The binder covers a stretch of β-strands and adjoining loops on a DUF4912 domain-containing protein from Paenibacillus, a surface that mixes hydrophobic patches with charged side chains. In the starting design, a 72-residue minibinder, two helices rest against the target while a strand near the binder's C-terminus pairs with a target strand. All structures and effects described here are model predictions, untested by experiment.

Target sequence: MHAAISGQLVIADRVTDNYEARAHCIQNVRNVVHIRTFPSVTLFYLWAKVLFYGTDHGVVWIKVYDADHQTVWEKKCEGLVNKRVSPAPAGLDMAFQPRFVVHEEGLFHFVMTDADGETLAHYPLYIASLDPS

Starting binder, the first lead: DDYYVVYGELSEEDVKELIRLIERKEKKQKLYKKNPDGPEAAKLLKIVERLLKLIIELAKKMNESYKIYFWD

Predicted structure:
């Protein structure tokens, strides 16, 4: 398979800029997050990496699906262009604040695809209740 | 100097306000759940609904923003 683009996704409590180091700070990578009372809105950050192979531009979608496979959040990222110089790996990084409504606990799926719908990355996140009833 | 593109702004003030609204909603929801048949239940539920609307409106604004980084 000849993949022109690959991706990575990370869910964390916070994503901030280290301007001096020209780098991201990704704080507390999560597999589970908790919500005290439903309905509520999510507070975490989404970090994404896009790598280009055999191309220097592209489009990606990032979508979030709930346990019933309904889309609860999406972002189309157009006009992505590599500006790194060899030998740095061609690509770019992105940071998002996906703020969607959650009605009940469950497994959520963060999925990055290319323009043709080919999956580039998948990050499962369980959103848990602190309210046992 | 450093190349990144911001579609909108990743505002820390918006995050603080969102957290504040959620905490207020949770407090009122907790009071409602303690006495859902009580004399203040309808008022508490109306307050929770109003706060949830504000939370969703702020979330829509925050969803429009993201950053792209070209850092090597």
């Amino acid at each position: 398979m000849h993949a022109a683009i690959s991706g990575q996704l990370v869910i964390a409590d916070r994503v901030t800029d280290n301007y001096e180091a020209r780098a991201h700070c990704i704080q507390n990578v999560r597999n589970v997050v908790h919500i005290r009372t439903f309905p509520s809105v999510t507070l975490f950050y989404l970090w994404a990496k896009v790598l280009f192979y055999g191309t220097d531009h592209g489009v990606v979608w990032i979508k979030v699906y709930d346990a019933d496979h309904q889309t609860v959040w999406e972002k189309k990222c157009e006009g992505l262009v590599n500006k790194r110089v060899s030998p740095a790996p061609a690509g770019l990084d992105m940071a998002f604040q996906p703020r969607f409504v959650v009605h009940e606990e469950g497994l959520f799926h963060f999925v990055m695809t290319d323009a043709d719908g080919e999956t580039l990355a998948h990050y499962p996140l369980y959103i848990a209740s602190l309210d046992p009833s | 100097d450093d190349y990144y593109v911001v579609y909108g702004e990743l505002s820390e003030e918006d995050v603080k306000e969102l957290i504040r609204l959620i905490e207020r909603k949770e407090k009122k929801q907790k009071l409602y759940k303690k006495n859902p048949d009580g004399p203040e239940a309808a008022k508490l539920l109306k307050i929770v609904e109003r706060l949830l609307k504000l939370i969703i409106e702020l979330a829509k604004k925050m969803n429009e923003s993201y950053k792209i980084y070209f850092w090597d």

## Mutant 1: position 69

The substitution is Y to K at position 69, in the binder's pairing strand. The tyrosine hydrogen-bonds to target D17, pairs its backbone with D93, and packs against both, along with H24, M94 and A95. The mutant is predicted to grip the target less firmly than the current lead. Lysine keeps only a salt bridge to target D17, which probably cannot replace the ring's broad contact.

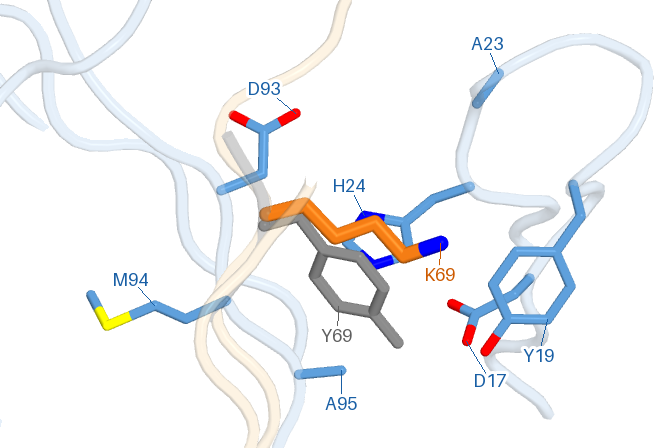
Y to K at binder position 69, with the old side chain gray, the new one orange, and target residues including D17, H24 and D93 blue. Throughout, dashed lines are the polar contacts of just the one model drawn; some don't hold up in repeat predictions, and the text doesn't count them.

## Mutant 2: positions 12 and 59

The binder takes E to R at position 12, which only grazes target R14, and A to E at position 59, which sits against target V41 and R99. The predicted result is a large loss of binding, with no reliable placement on the target. A glutamate may be too large and polar for the alanine's site, but the two effects cannot be separated.

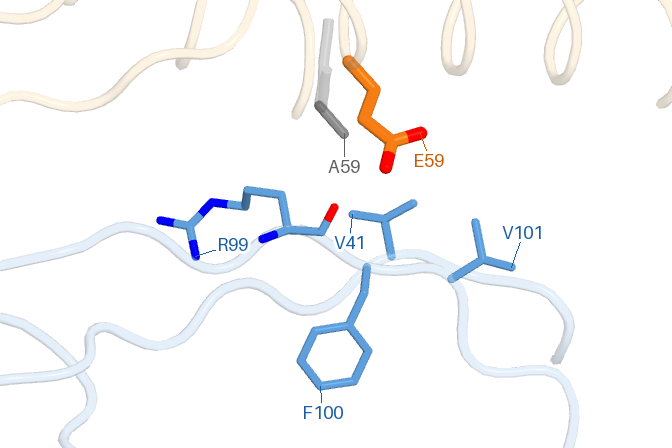
A to E at position 59, overlaid on the lead's pose near target V41 and R99.

## Mutant 3: positions 25 and 62

K to F at position 25 replaces a first-helix lysine that hydrogen-bonds to target T37 and the P39 backbone. M to I at position 62 replaces a second-helix methionine lying against target R99. Together they are expected to lower affinity sharply. Phenylalanine, unable to donate those bonds, merely brushes the target loop, and isoleucine touches target Q97 instead. Either change could be responsible.

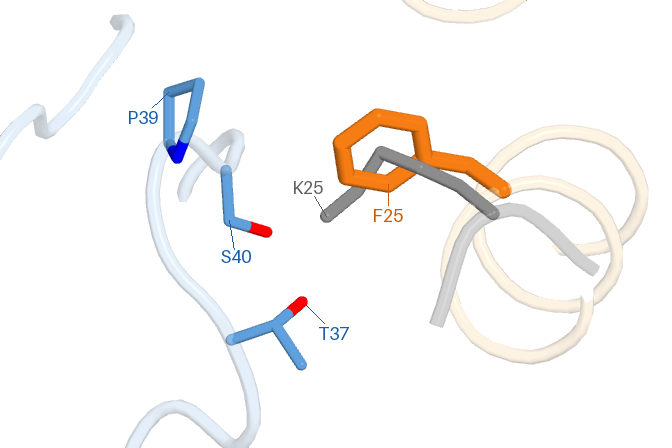
K to F at position 25, beside target T37, P39 and S40.

## Mutant 4: positions 10 and 62

This mutant combines L to F at position 10, a loop residue touching target Q97, with M to Q at position 62, the contact with target R99. In the model, the pair seems to hurt binding badly. No dependable complex emerges, so contacts cannot explain the result or divide the blame.

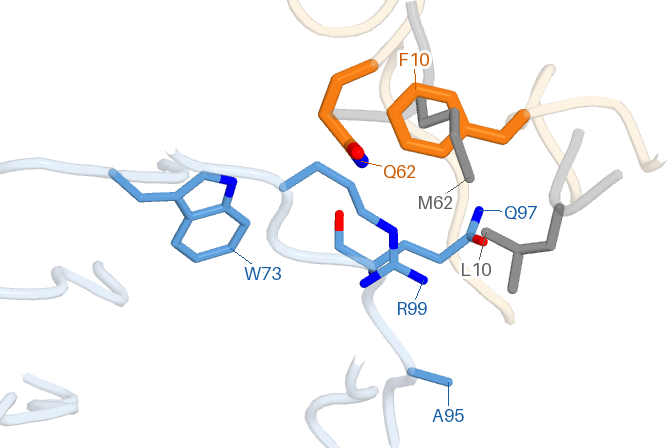
L to F at position 10 and M to Q at position 62, overlaid on the lead's pose near target Q97 and R99.

## Mutant 5: arginines at 10 and 62

The same contacts with target Q97 and R99 now receive L to R at position 10 and M to R at position 62. The predicted outcome is a large loss of affinity. Binder R10 lies against the like-charged target R99, binder R62 finds no lasting partner, and several helix contacts disappear. Charge repulsion plausibly contributes, though neither substitution is tested alone.

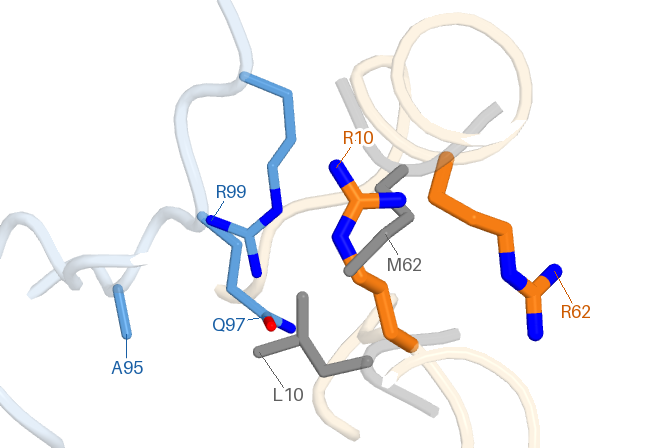
L to R at position 10 and M to R at position 62, near target Q97 and R99.

## Mutant 6: positions 22 and 70

I to Y at position 22 alters a helix contact with target L43, and F to V at position 70 alters a strand contact with target K83 and L92. This binder is predicted to grip far less firmly than the current lead. Tyrosine keeps target L43 and adds a hydrogen bond to S40, while valine no longer reaches L92. Binder I19, E26 and M62 also lose packing. New hydrogen bonds appear not to offset the combined disturbance.

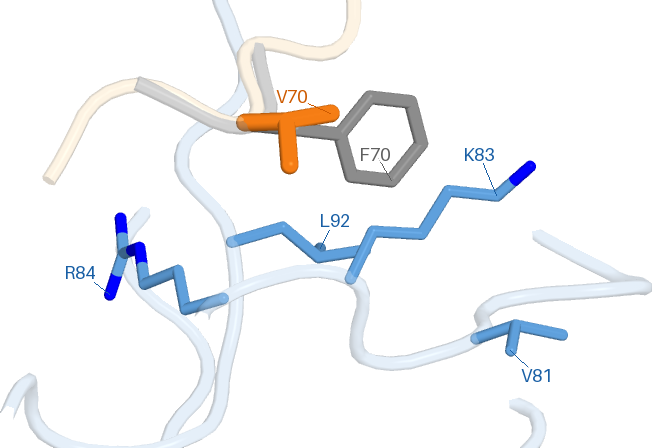
F to V at position 70, near target K83 and L92.

## Mutant 7: isoleucine at 66

Y to I at position 66 changes a loop residue, just before the pairing strand, that rests on target K75 and F96. Were the binder to adopt it, the predicted result would be weaker binding. Isoleucine touches both partners, so the contacts offer little explanation; in this background, a flat ring may cover them better.

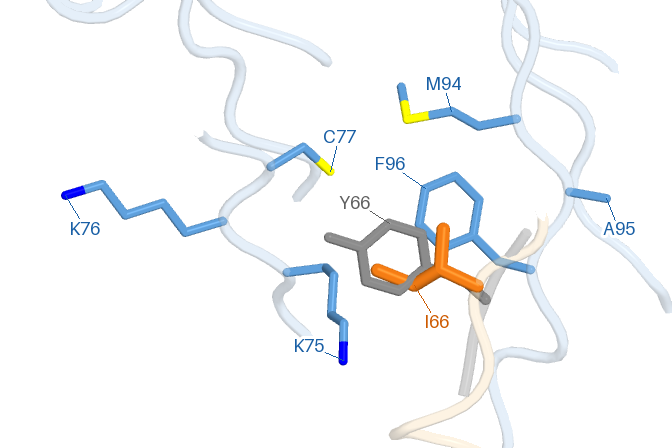
Y to I at position 66, beside target K75 and F96.

## Mutant 8: valine at 66

Y to V at position 66 puts a still smaller side chain in place of the ring on target K75 and F96. It is expected to lower affinity. Valine packs against target M94 and F96 but loses K75, although binder E64 gains a backbone hydrogen bond there. Reduced coverage is again a possible cause.

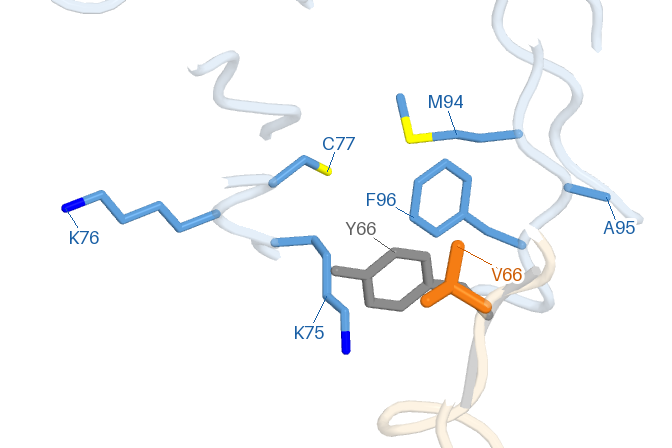
Y to V at position 66, near target K75, M94 and F96.

## Mutant 9: position 5

V to E at position 5 changes a residue in the binder's first strand that has no persistent target contact. In the model, it seems to help binding. Glutamate forms a salt bridge with target K83, probably adding attraction without sacrificing an existing contact. This mutant becomes the current lead.

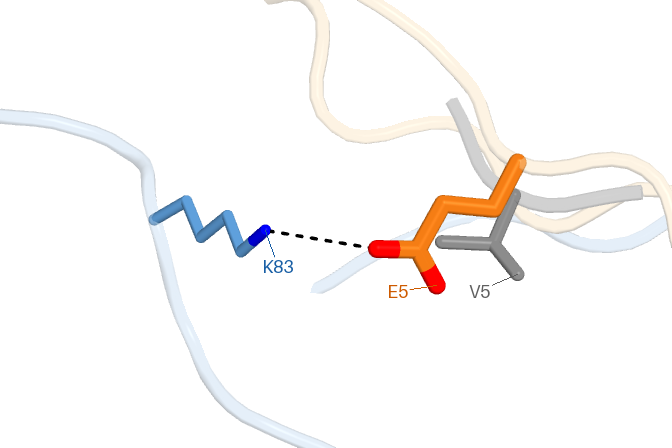
V to E at position 5, beside target K83.

## Mutant 10: position 67

K to N at position 67 replaces a strand lysine that forms a salt bridge with target D17, hydrogen-bonds to Y19 and pairs its backbone with A95. The prediction is a loss of affinity against the current lead. Only the backbone pairing survives, suggesting that lysine's reach and charge matter here.

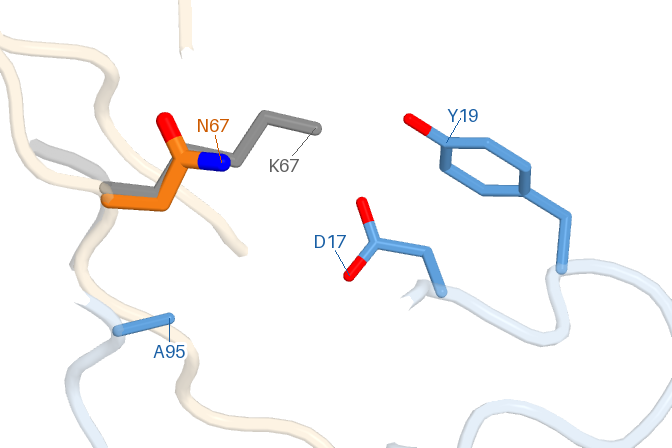
K to N at position 67, near target D17, Y19 and A95.

## Mutant 11: position 3

Y to W at position 3 enlarges a loop residue with no regular target partner. The mutant is predicted to grip about as firmly as the current lead, which stays in place. Tryptophan lies against target R22, but this contact apparently adds little.

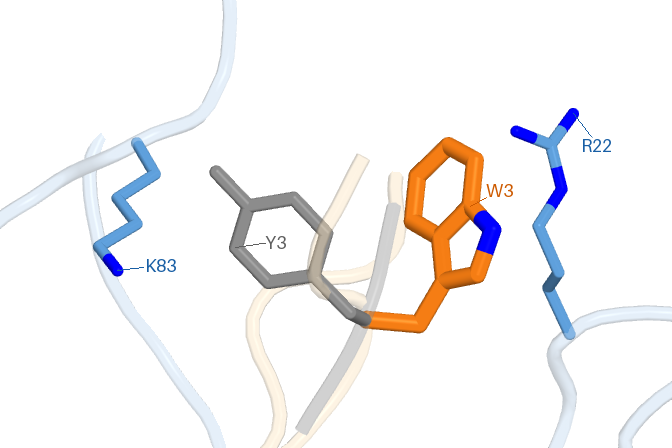
Y to W at position 3, near target R22 and K83.

## Mutant 12: position 59

A to L at position 59 enlarges the second-helix residue facing target V41 and R99. With it, the binder would be expected to lose much of its affinity. Leucine keeps both partners and reaches target F100, yet binder M62 and N63 stop packing against R99. The extra bulk probably displaces the helix, consistent with mutant 2, where this residue also grows.

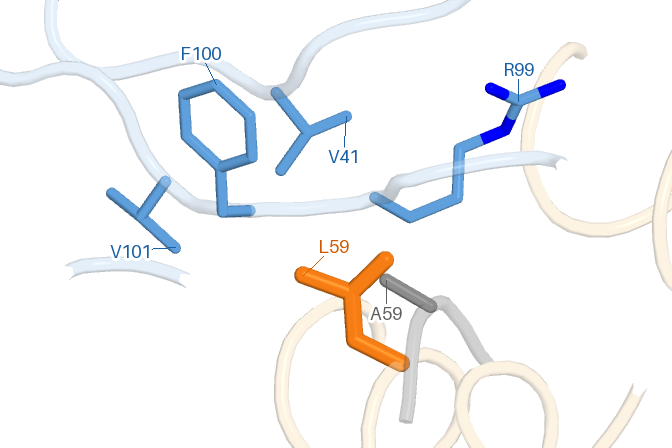
A to L at position 59, among target V41, R99 and F100.

## Mutant 13: positions 66 and 71

Y to K at position 66, over target K75 and F96, accompanies W to I at position 71. That loop tryptophan contacts target D17, Y19, R22, A23 and H24, and its backbone hydrogen-bonds to R84. The pair is expected to lower affinity greatly. Lysine retains only target F96, and isoleucine only R22. Removing both rings probably strips away too much contact, though their shares are unknown.

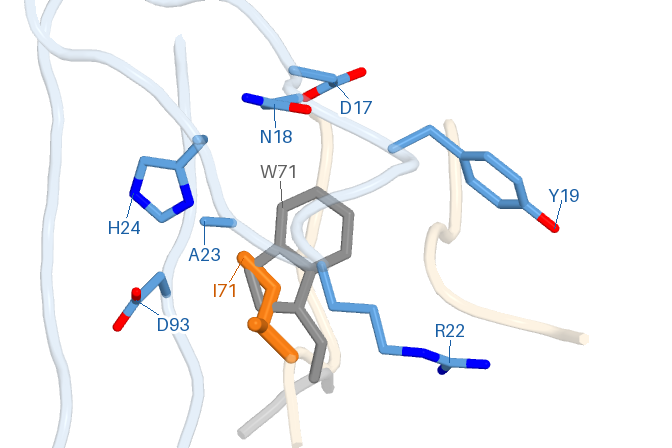
W to I at position 71, near target Y19, R22 and H24.

## Mutant 14: position 26

E to Q at position 26 neutralizes a first-helix glutamate lying against target R36. In the model, this seems to hurt binding severely, leaving no trustworthy pose. Since the two side chains are similar in shape, lost attraction to the arginine is a plausible cause, but there are no new contacts to confirm it.

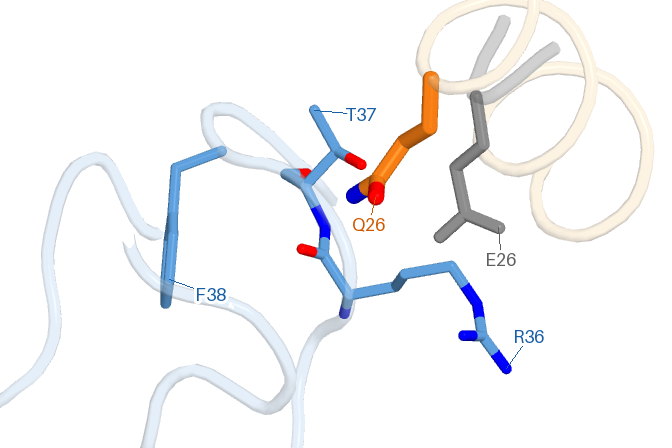
E to Q at position 26, overlaid on the lead's pose near target R36 and T37.

## Mutant 15: positions 15 and 66

V to E at position 15, a first-helix residue that skims target Y45 and Q97, accompanies Y to I at position 66, over target K75 and F96. The predicted outcome is a gain of affinity. Glutamate forms a salt bridge with target R99, isoleucine packs against M94 and F96, and binder L10 gains contact with target Y45. Isoleucine alone fares worse in mutant 7, which hints at the salt bridge, but the background differs and the glutamate is never tested alone. Both substitutions enter the current lead.

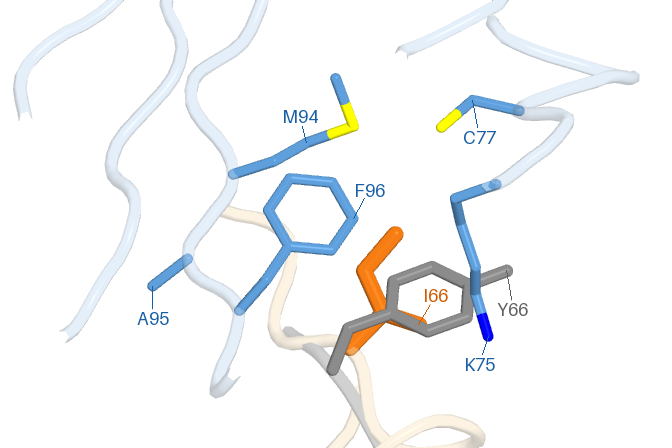
Y to I at position 66, beside target M94 and F96.

## Mutant 16: positions 62 and 71

M to Q at position 62, against target R99, is paired with W to F at position 71, whose contacts now include a hydrogen bond to target H24. The mutant is predicted to grip less firmly than the current lead. Glutamine still packs against target R99 and adds a hydrogen bond to it. Phenylalanine preserves the tryptophan's packing partners but loses the H24 bond. That loss may matter, though neither substitution is isolated.

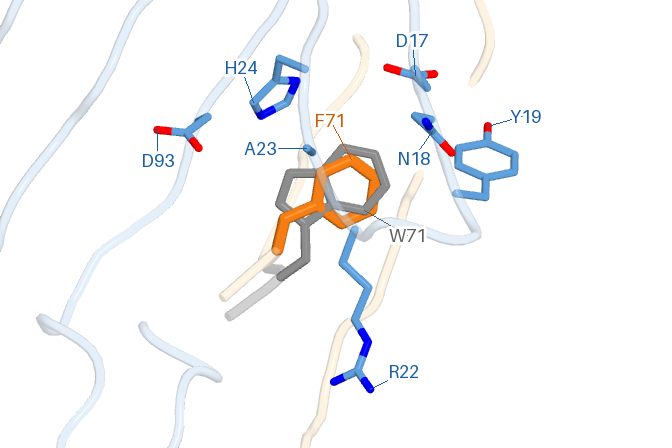
W to F at position 71, near target Y19, R22 and H24.

## Mutant 17: positions 15 and 29

E to R at position 15 reverses the charge paired with target R99. Q to A at position 29 removes a first-helix amide that hydrogen-bonds to target T37 and the F38 backbone. With both, the expected result is a large loss of binding. Arginine sits near the like charges of target R14 and R99, and alanine scarcely reaches T37. Repulsion and lost hydrogen bonds may both contribute, and the lead stands.

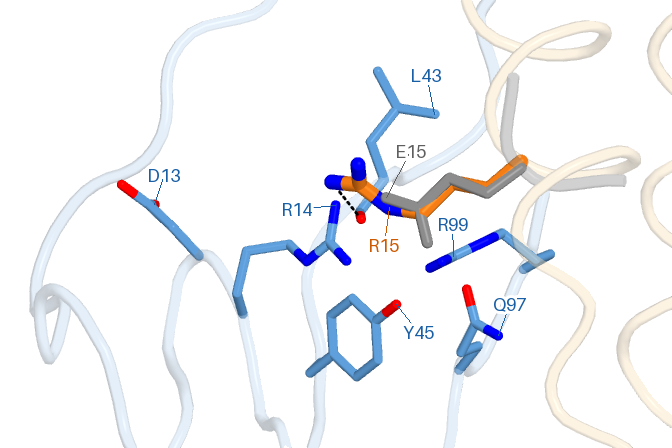
E to R at position 15, near target R14, Y45 and R99.

## The resulting binder

The best design is mutant 15, carrying V to E at positions 5 and 15 and Y to I at position 66. It is predicted to bind far better than the starting design, with a confidently modelled interface.

Final sequence: DDYYEVYGELSEEDEKELIRLIERKEKKQKLYKKNPDGPEAAKLLKIVERLLKLIIELAKKMNESIKIYFWD

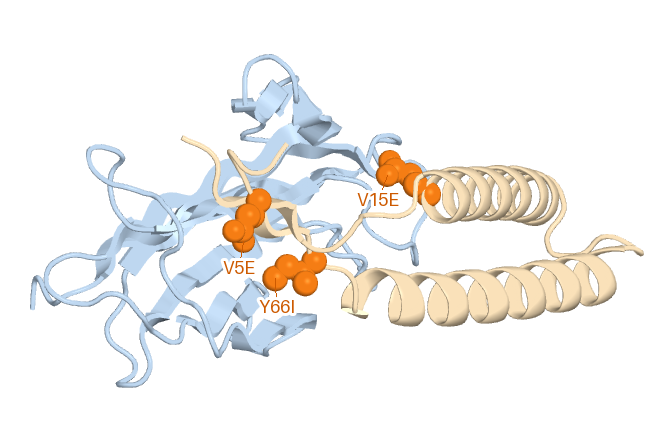
The final complex, with the target pale blue, the binder pale orange and the substituted side chains as orange spheres.

## What the target favors

The predictions favor acidic binder residues facing the target's basic ones: E5 at target K83, E26 at target R36 and, less directly supported, E15 at target R99. Mutants that bring arginine near target R99 fare poorly.

Along the binder's pairing strand, they favor a long, positive K67 and an aromatic Y69, both meeting target D17. Paired substitutions also suggest keeping binder F70 and W71 as large rings. Position 66 prefers tyrosine in the starting background but accommodates isoleucine alongside E5 and E15.

In the helices, the models favor a small residue at position 59. Hydrogen-bond donors at 25 and 29 for the target's T37 loop, and hydrophobic residues at 22 and 62 and at loop position 10, also look worth keeping, although that evidence comes only from double substitutions. The changes to avoid are crowding target V41 and R99, neutralizing binder E26, and trading broad aromatic packing for a lone salt bridge.